# A minibinder on the helix and hairpin face of a thermal regulator

The surface this minibinder covers belongs to the lineage-specific thermal regulator protein from Mycoplasmatota. On one side, helices present tyrosines and an arginine. On the other, two strands and their connecting loop form a hairpin that carries a tryptophan, a proline and several basic residues.

Target sequence: MRNQVIENLSIELKRGVQIIAVLTFLKEPQYGYSLLSILEKNDVNIESGTLYPLLRRLESQGLLTSSWDTNESRPRKFYVLNKEGIETLEELIEIWVSMQENMNRIILGGNKNE

Starting binder sequence: SRERIERLIRRLREIYARLEGRNERFRAIARMFIDGFEEVLKTGEDGEELIKNAAWLIAYVEEFEGEDNAEEVFREFLN

Structure prediction before any mutation:
């Protein structure tokens, strides 16, 4: 039960950064499967049922492009940021850095009083 | 698993038939997946990457046809 509460709250805690992580790895072309694997390897676990709608929304918003790779016998779809997507990521990173500084002040406030 | 792959093959064959004369590019991609899954069943190799890519095709094709069921597709085939 306590582990379930921690898992649920961890999901909520991590949801705010999933977009930045996805965009960061999409600076290079990524197949959807490899993107899931890379995110898991970096402890940014996201379900396929969440990742695909996010990628679809980002593409419809004009931040990334996708294509089917059929050069080999087994097809794979890949995604990559376009210029607008890279600019958006840069702005989100600035927001992230500011949030990190603010959260450090909240969490570590006693240390900063000196 | 073998059951999940067999369900994917059935779903892909339905898509393959529906796309005739409507979207031959996605129809050809669906055929490639069907052939790939038949190979996976024959060899017993790990099919997880192929399953995930095929689920993405199914969700994409159904969305293109005006259905918004990507979460249901992923729930059916990836979980």

All structures and binding effects here are computed predictions, not measurements. Each trial mutates the parent, meaning the best design so far, and is compared with it.

## Contacts across the helices and hairpin

Trial 1 makes F74N in binder helix 4, where Phe74 rests on target Ser48, Gly49 and Tyr52. The mutation is predicted to preserve affinity, and the parent stays. Asn74 only grazes target Pro53, so the ring appears dispensable in this parent.

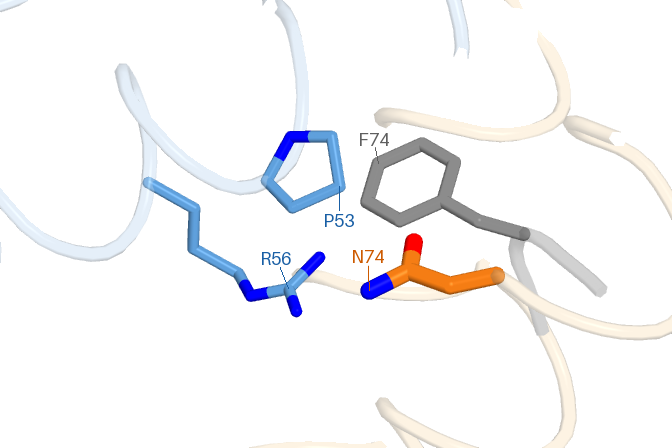
F74N near target Pro53 and Arg56, with the old side chain in gray, the new one in orange and target residues in blue. Here and below, any dashes link polar atoms that lie close in one sampled model; the description keeps to bonds found in a majority of the models.

Trial 2 makes E48V + N53R in helix 3. Binder Glu48 has no steady partner, while Asn53 lies against target Arg76. The predicted consequence is a large loss of binding, and the pair is dropped. No reliable bound arrangement emerges. Arginine might be repelled by target Arg76, but neither mutation is tested alone.

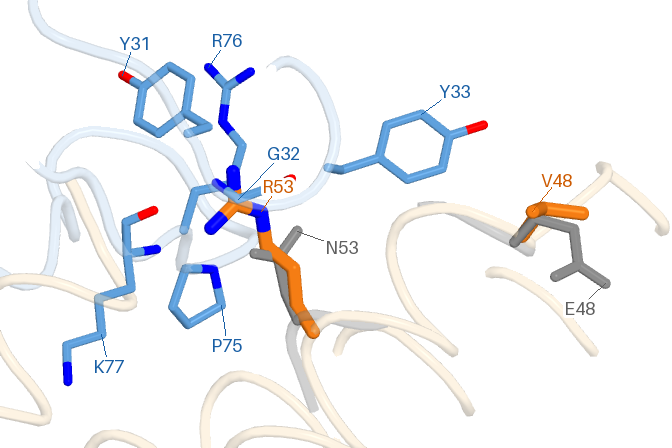
E48V + N53R laid onto the parent's pose, near target Tyr33, Pro75, Arg76 and Lys77.

Trial 3 makes M32Y in helix 2, where Met32 fits against target loop residues Thr70, Ser73 and Pro75. With it, the modelled binder may well bind far less avidly, so Met32 stays. The variant cannot be placed with confidence. A rigid ring may fit this loop less readily than flexible methionine.

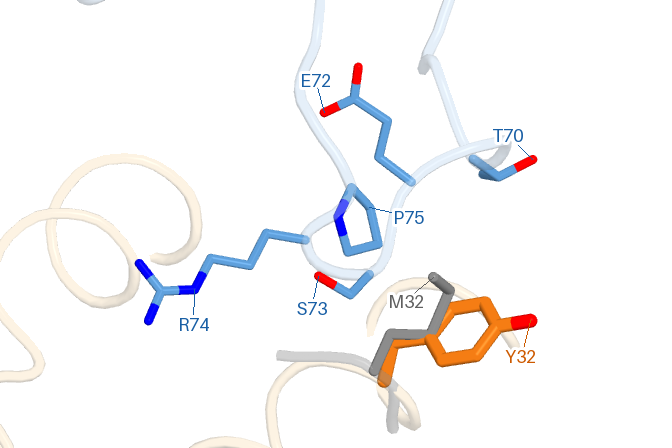
M32Y beside target Thr70, Ser73 and Pro75.

Trial 4, N53M, changes only the binder asparagine that meets target Arg76. It is expected to weaken binding greatly and is discarded. The bound position becomes uncertain, perhaps because this site needs a short or polar side chain.

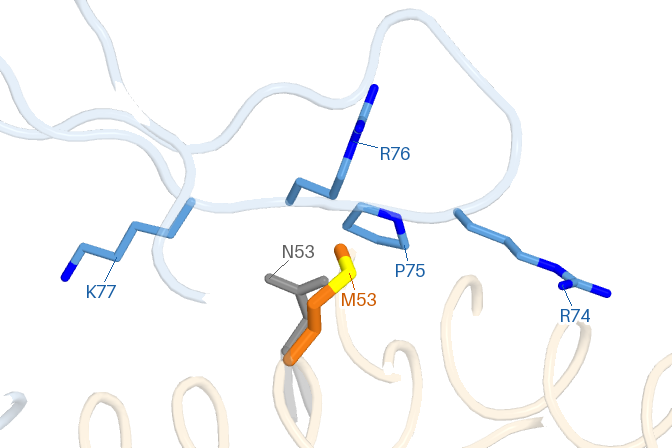
N53M laid onto the parent's pose, near target Pro75, Arg76 and Lys77.

Trial 5 makes E49M + L78V. Binder Glu49 touches target Tyr33 and forms a salt bridge with Arg76, while binder Leu78 brushes target Ser48. Carrying both, the binder is probably no different in predicted affinity, and the parent stays. Met49 still touches target Tyr33, and Val78 has no steady contact. The lost salt bridge seems inessential.

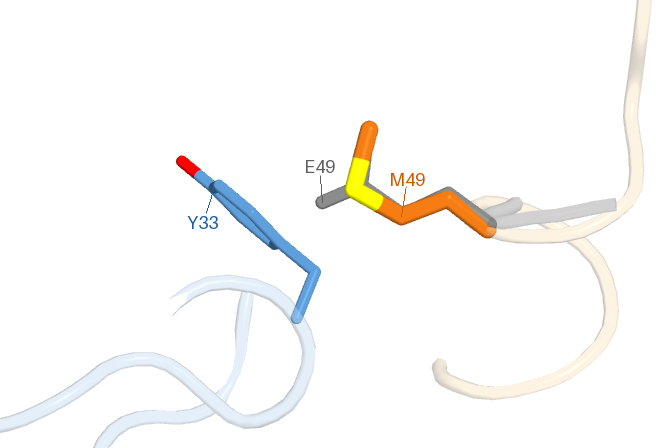
E49M beside target Tyr33.

Trial 6, N53I, puts a branched side chain where binder Asn53 meets target Arg76. It is predicted to reduce affinity sharply and is dropped. Again no dependable complex results. Arginine (with E48V), methionine and isoleucine all fare badly, suggesting that the small polar amide suits this spot.

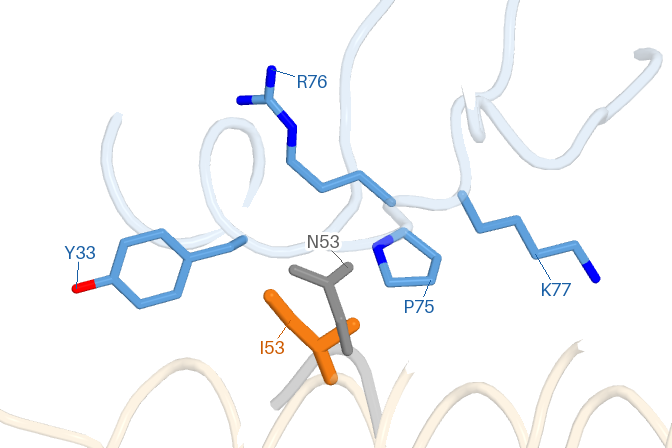
N53I laid onto the parent's pose, near target Tyr33, Pro75 and Arg76.

Trial 7 makes E63K + F74Y. Binder Glu63 forms a salt bridge with target Arg56, and binder Phe74 covers target Ser48, Gly49 and Tyr52. The computed result is a large loss of binding, and neither is kept. The binder's placement is unresolved. Charge reversal beside target Arg56 is a plausible cause, although the added hydroxyl could contribute.

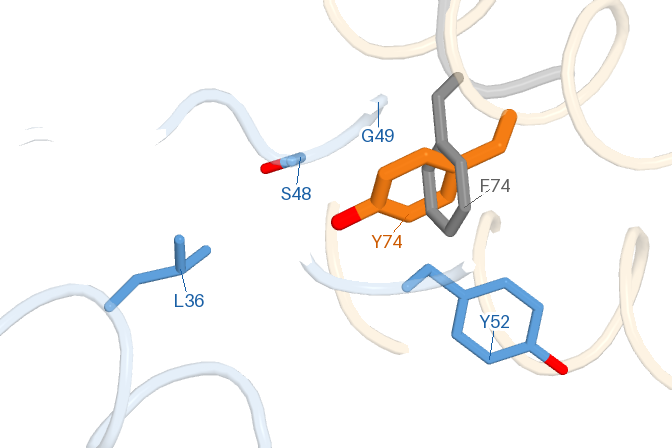
F74Y laid onto the parent's pose, near target Ser48, Gly49 and Tyr52.

Trial 8 makes M32N + F33V. Binder Met32 contacts target Thr70, Ser73 and Pro75, and binder Phe33 contacts target Trp68 and Pro75. With both, the modelled binder may well bind much less avidly, so the parent stays. No trustworthy arrangement is found. Together the shorter side chains probably remove hydrophobic cover from the hairpin.

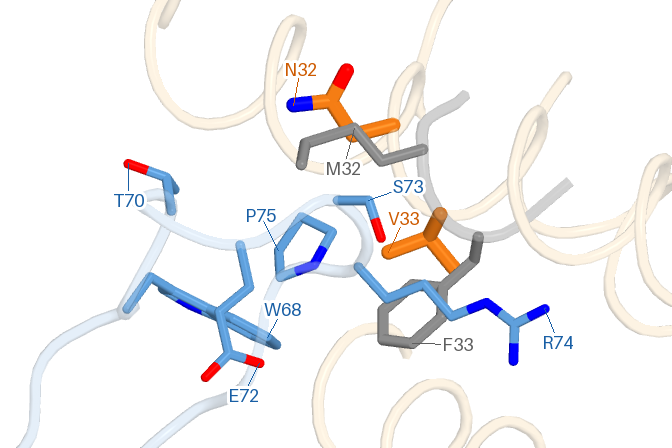
M32N + F33V near target Trp68, Thr70, Ser73 and Pro75.

## Helix 3 and the target's tyrosines

Trial 9 makes K52H in helix 3, where Lys52 leans on target Tyr33. It is expected to improve binding greatly, and the variant becomes the parent. His52 touches target Tyr33 and Leu36 and hydrogen bonds to Ser48, while binder Asn53 loses contact with target Arg76. A compact polar ring seems to suit this partly hydrophobic, partly polar site.

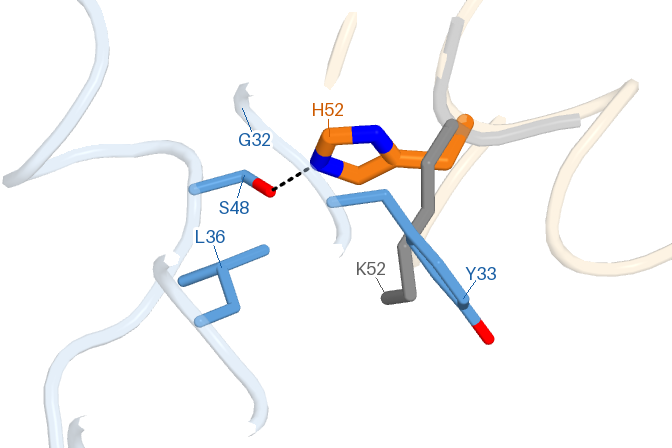
K52H among target Tyr33, Leu36 and Ser48.

Trial 10 makes M32L + H52W, replacing the methionine on target Thr70, Ser73 and Pro75 and the histidine on target Tyr33, Leu36 and Ser48. Carrying these, the binder is predicted to be weaker than the parent, which stays. Leu32 misses target Ser73. Trp52 spreads onto target Gly32, Leu51, Tyr52 and Leu55 but lacks the hydrogen bond to Ser48. Either mutation could be responsible, and broader contact need not mean a better design.

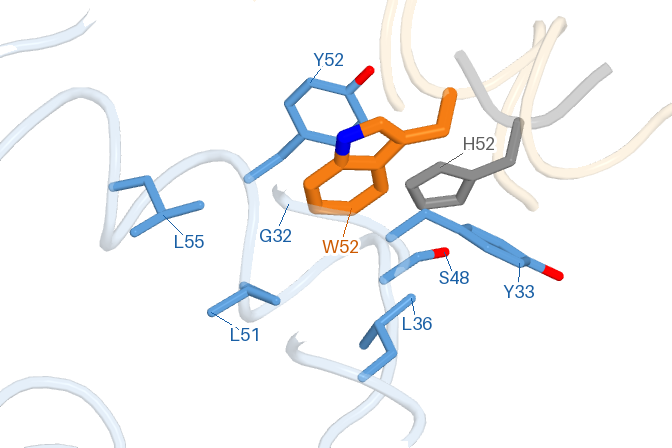
H52W among target Tyr33, Ser48, Leu51, Tyr52 and Leu55.

Trial 11 makes A59K in helix 3, where Ala59 sits against target Tyr52. It is predicted to reduce affinity greatly and is discarded. Lys59 lies against target Arg56 instead, and binder Arg25 loses its hydrogen bond to the backbone of target Trp68. Added bulk and like charges probably disturb the fit.

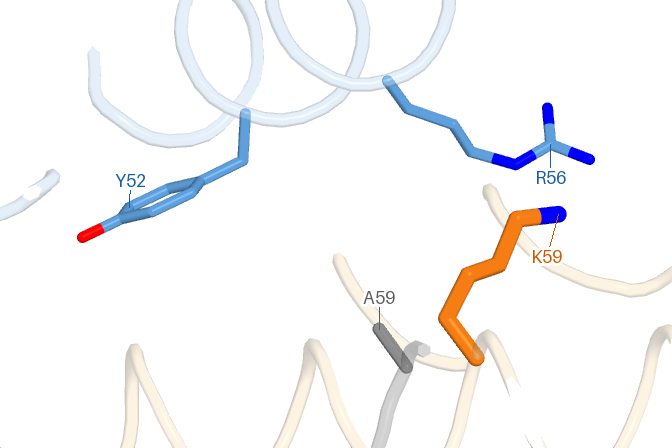
A59K near target Tyr52 and Arg56.

Trial 12, H52Q, replaces the ring that touches target Tyr33 and Leu36 and bonds to Ser48. The predicted consequence is a loss of binding, so His52 stays. Gln52 contacts target Tyr33 and Tyr52, hydrogen bonding to the latter. Of the side chains tried here, only histidine reaches target Leu36 and bonds to Ser48, which may explain its advantage in this parent.

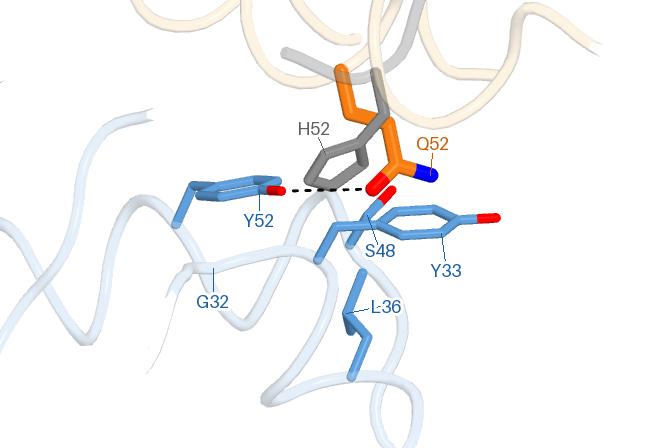
H52Q near target Tyr33, Leu36, Ser48 and Tyr52.

## Along the hairpin and its basic residues

Trial 13 makes G36Y in helix 2, where Gly36 just brushes target Arg74. With it, the modelled binder may well bind far less avidly, and glycine stays. Tyr36 also makes little contact, while binder Glu39 and Glu45 lose their salt bridges to target Arg74 and binder Met32 leaves target Ser73. The ring probably crowds the loop.

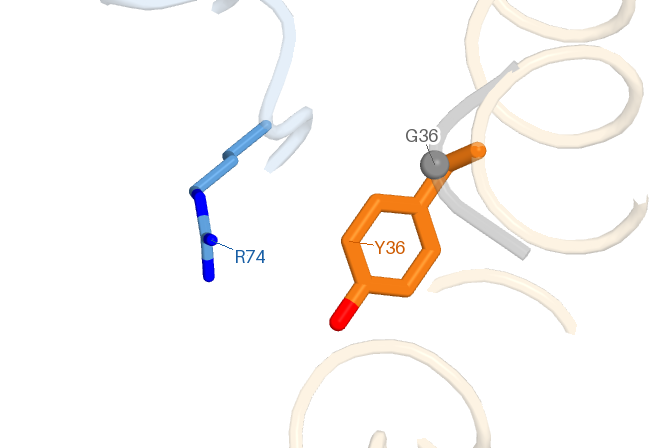
G36Y beside target Arg74.

Trial 14 makes W56E in helix 3, where Trp56 spans target Gly32, Ser48, Leu51, Tyr52, Leu55 and Tyr79. It is expected to improve binding and is carried forward. Glu56 touches target Tyr52, Trp68 and Tyr79, hydrogen bonding to Tyr79. Binder Ala70 and Phe74 now reach target Arg56 and Pro53 respectively, although binder His52 loses its bond to target Ser48. The new hydrogen bond and a resettling of helix 4 may outweigh the lost packing.

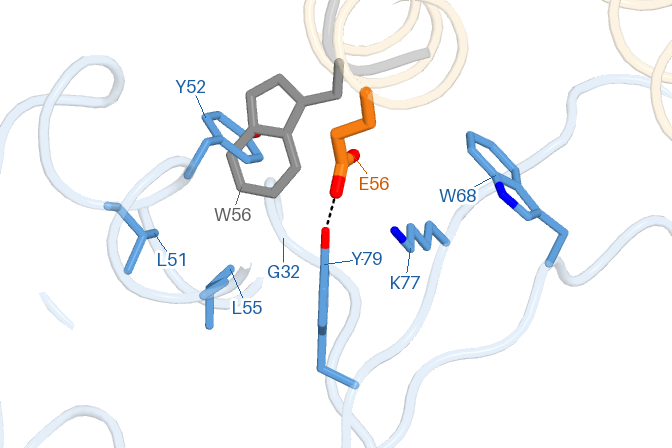
W56E among target Tyr52, Leu55, Trp68, Lys77 and Tyr79.

Trial 15 makes F26L in helix 2, where Phe26 rests on target Trp68. Carrying it, the binder is predicted to be about as strong as the parent, which stays. Leu26 hardly reaches the tryptophan, suggesting that this contact is peripheral.

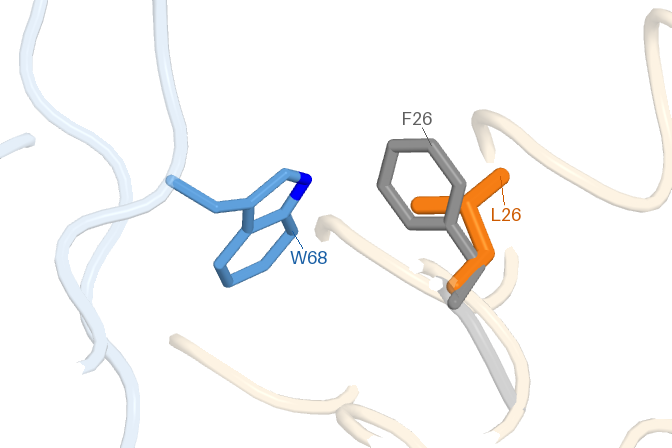
F26L beside target Trp68.

Trial 16, E39M, replaces a helix 2 glutamate that pairs with target Arg74. It is predicted to preserve affinity and is not adopted. Met39 only skims the arginine. Binder Glu45 also pairs with it in the parent and may suffice.

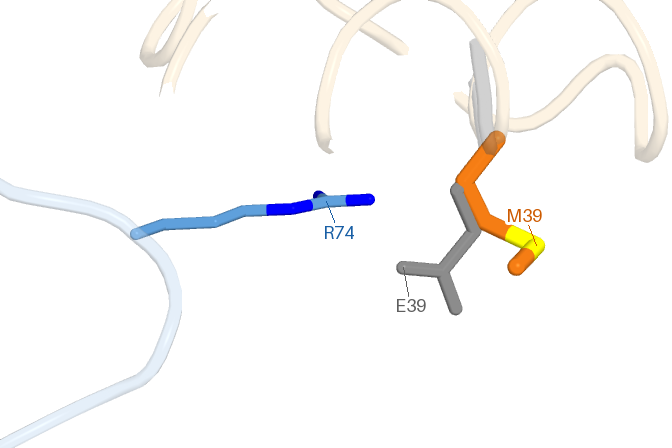
E39M beside target Arg74.

Trial 17 makes Y60D + E67K. Binder Tyr60, in helix 3, lightly touches target Arg56, Trp68 and Lys77, while Glu67, in a binder loop, has no steady partner. The computed result is a gain in binding, and both enter the parent. Asp60 forms salt bridges with target Arg56 and Lys77 and hydrogen bonds to Trp68, whereas Lys67 makes no lasting contact. Charge matching at Asp60 is a plausible reason, but the mutations are never separated.

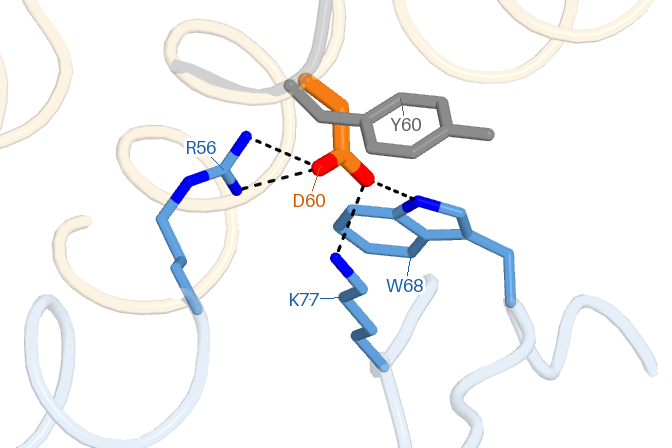
Y60D among target Arg56, Trp68 and Lys77.

Trial 18 makes L50D in helix 3, where Leu50 lies along target Arg74. With it, the modelled binder may well bind just as before, so leucine stays. Asp50 forms a salt bridge with that arginine, apparently an even trade for the packing.

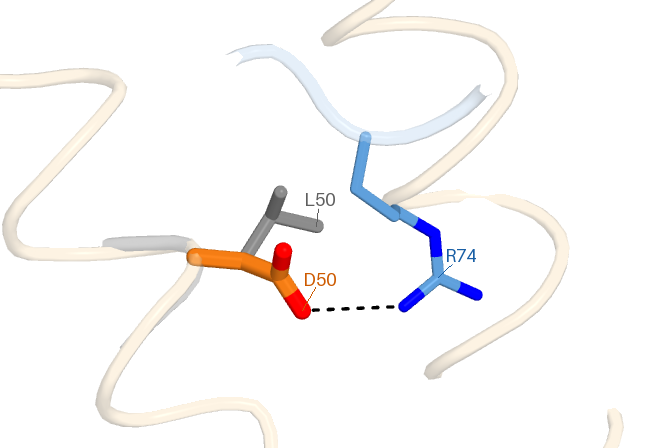
L50D beside target Arg74.

Trial 19, F26V, shortens binder Phe26, which in this parent only grazes target Trp68. It is expected to leave binding as is and is not kept. Val26 has no steady contact, again suggesting that this position contributes little.

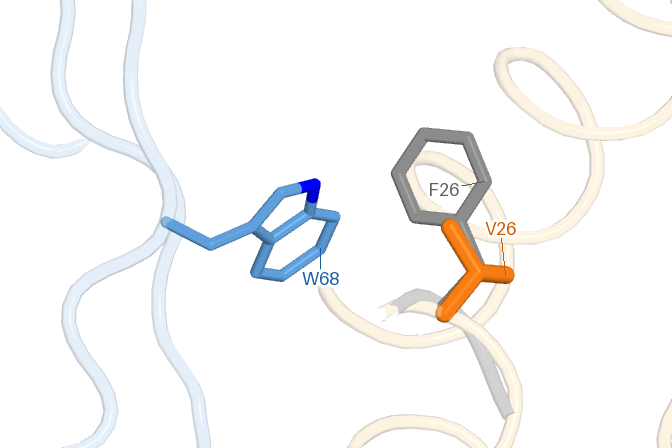
F26V near target Trp68.

## The interface as a whole

The best design of the series carries K52H + W56E + Y60D + E67K and is predicted to bind far better than the starting design, with a confidently modelled interface.

Final binder sequence: SRERIERLIRRLREIYARLEGRNERFRAIARMFIDGFEEVLKTGEDGEELIHNAAELIADVEEFEGKDNAEEVFREFLN

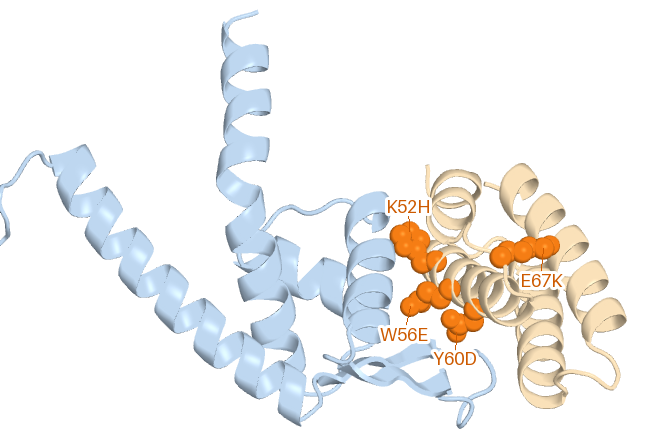
The final complex, with the target in pale blue, the binder in pale orange and the side chains that differ from the start as orange spheres.

Along binder helix 3, the predictions favor compact polar and acidic side chains. His52 sits against target Tyr33 and Tyr52, and Glu56, preferred over tryptophan, bonds to target Tyr79. Binder Asp60 and Glu63 pair with target Arg56, and Asp60 also with Lys77, though the evidence for these two acids comes from paired mutations. On binder helix 2, the predictions favor hydrophobic cover for target Trp68, Thr70 and Pro75, supplied by Met32 and Phe33 alongside the untested Ile29.

The predictions also favor keeping binder Gly36 and Ala59 small and Asn53 short and polar. They argue against tyrosine at binder positions 32 and 36, hydrophobic replacements at 53, and positive charge facing target Arg56. Binder positions 26, 39, 49, 50 and 78 tolerate the changes tried, as position 74 does asparagine in the starting design, so these appear to offer the most freedom.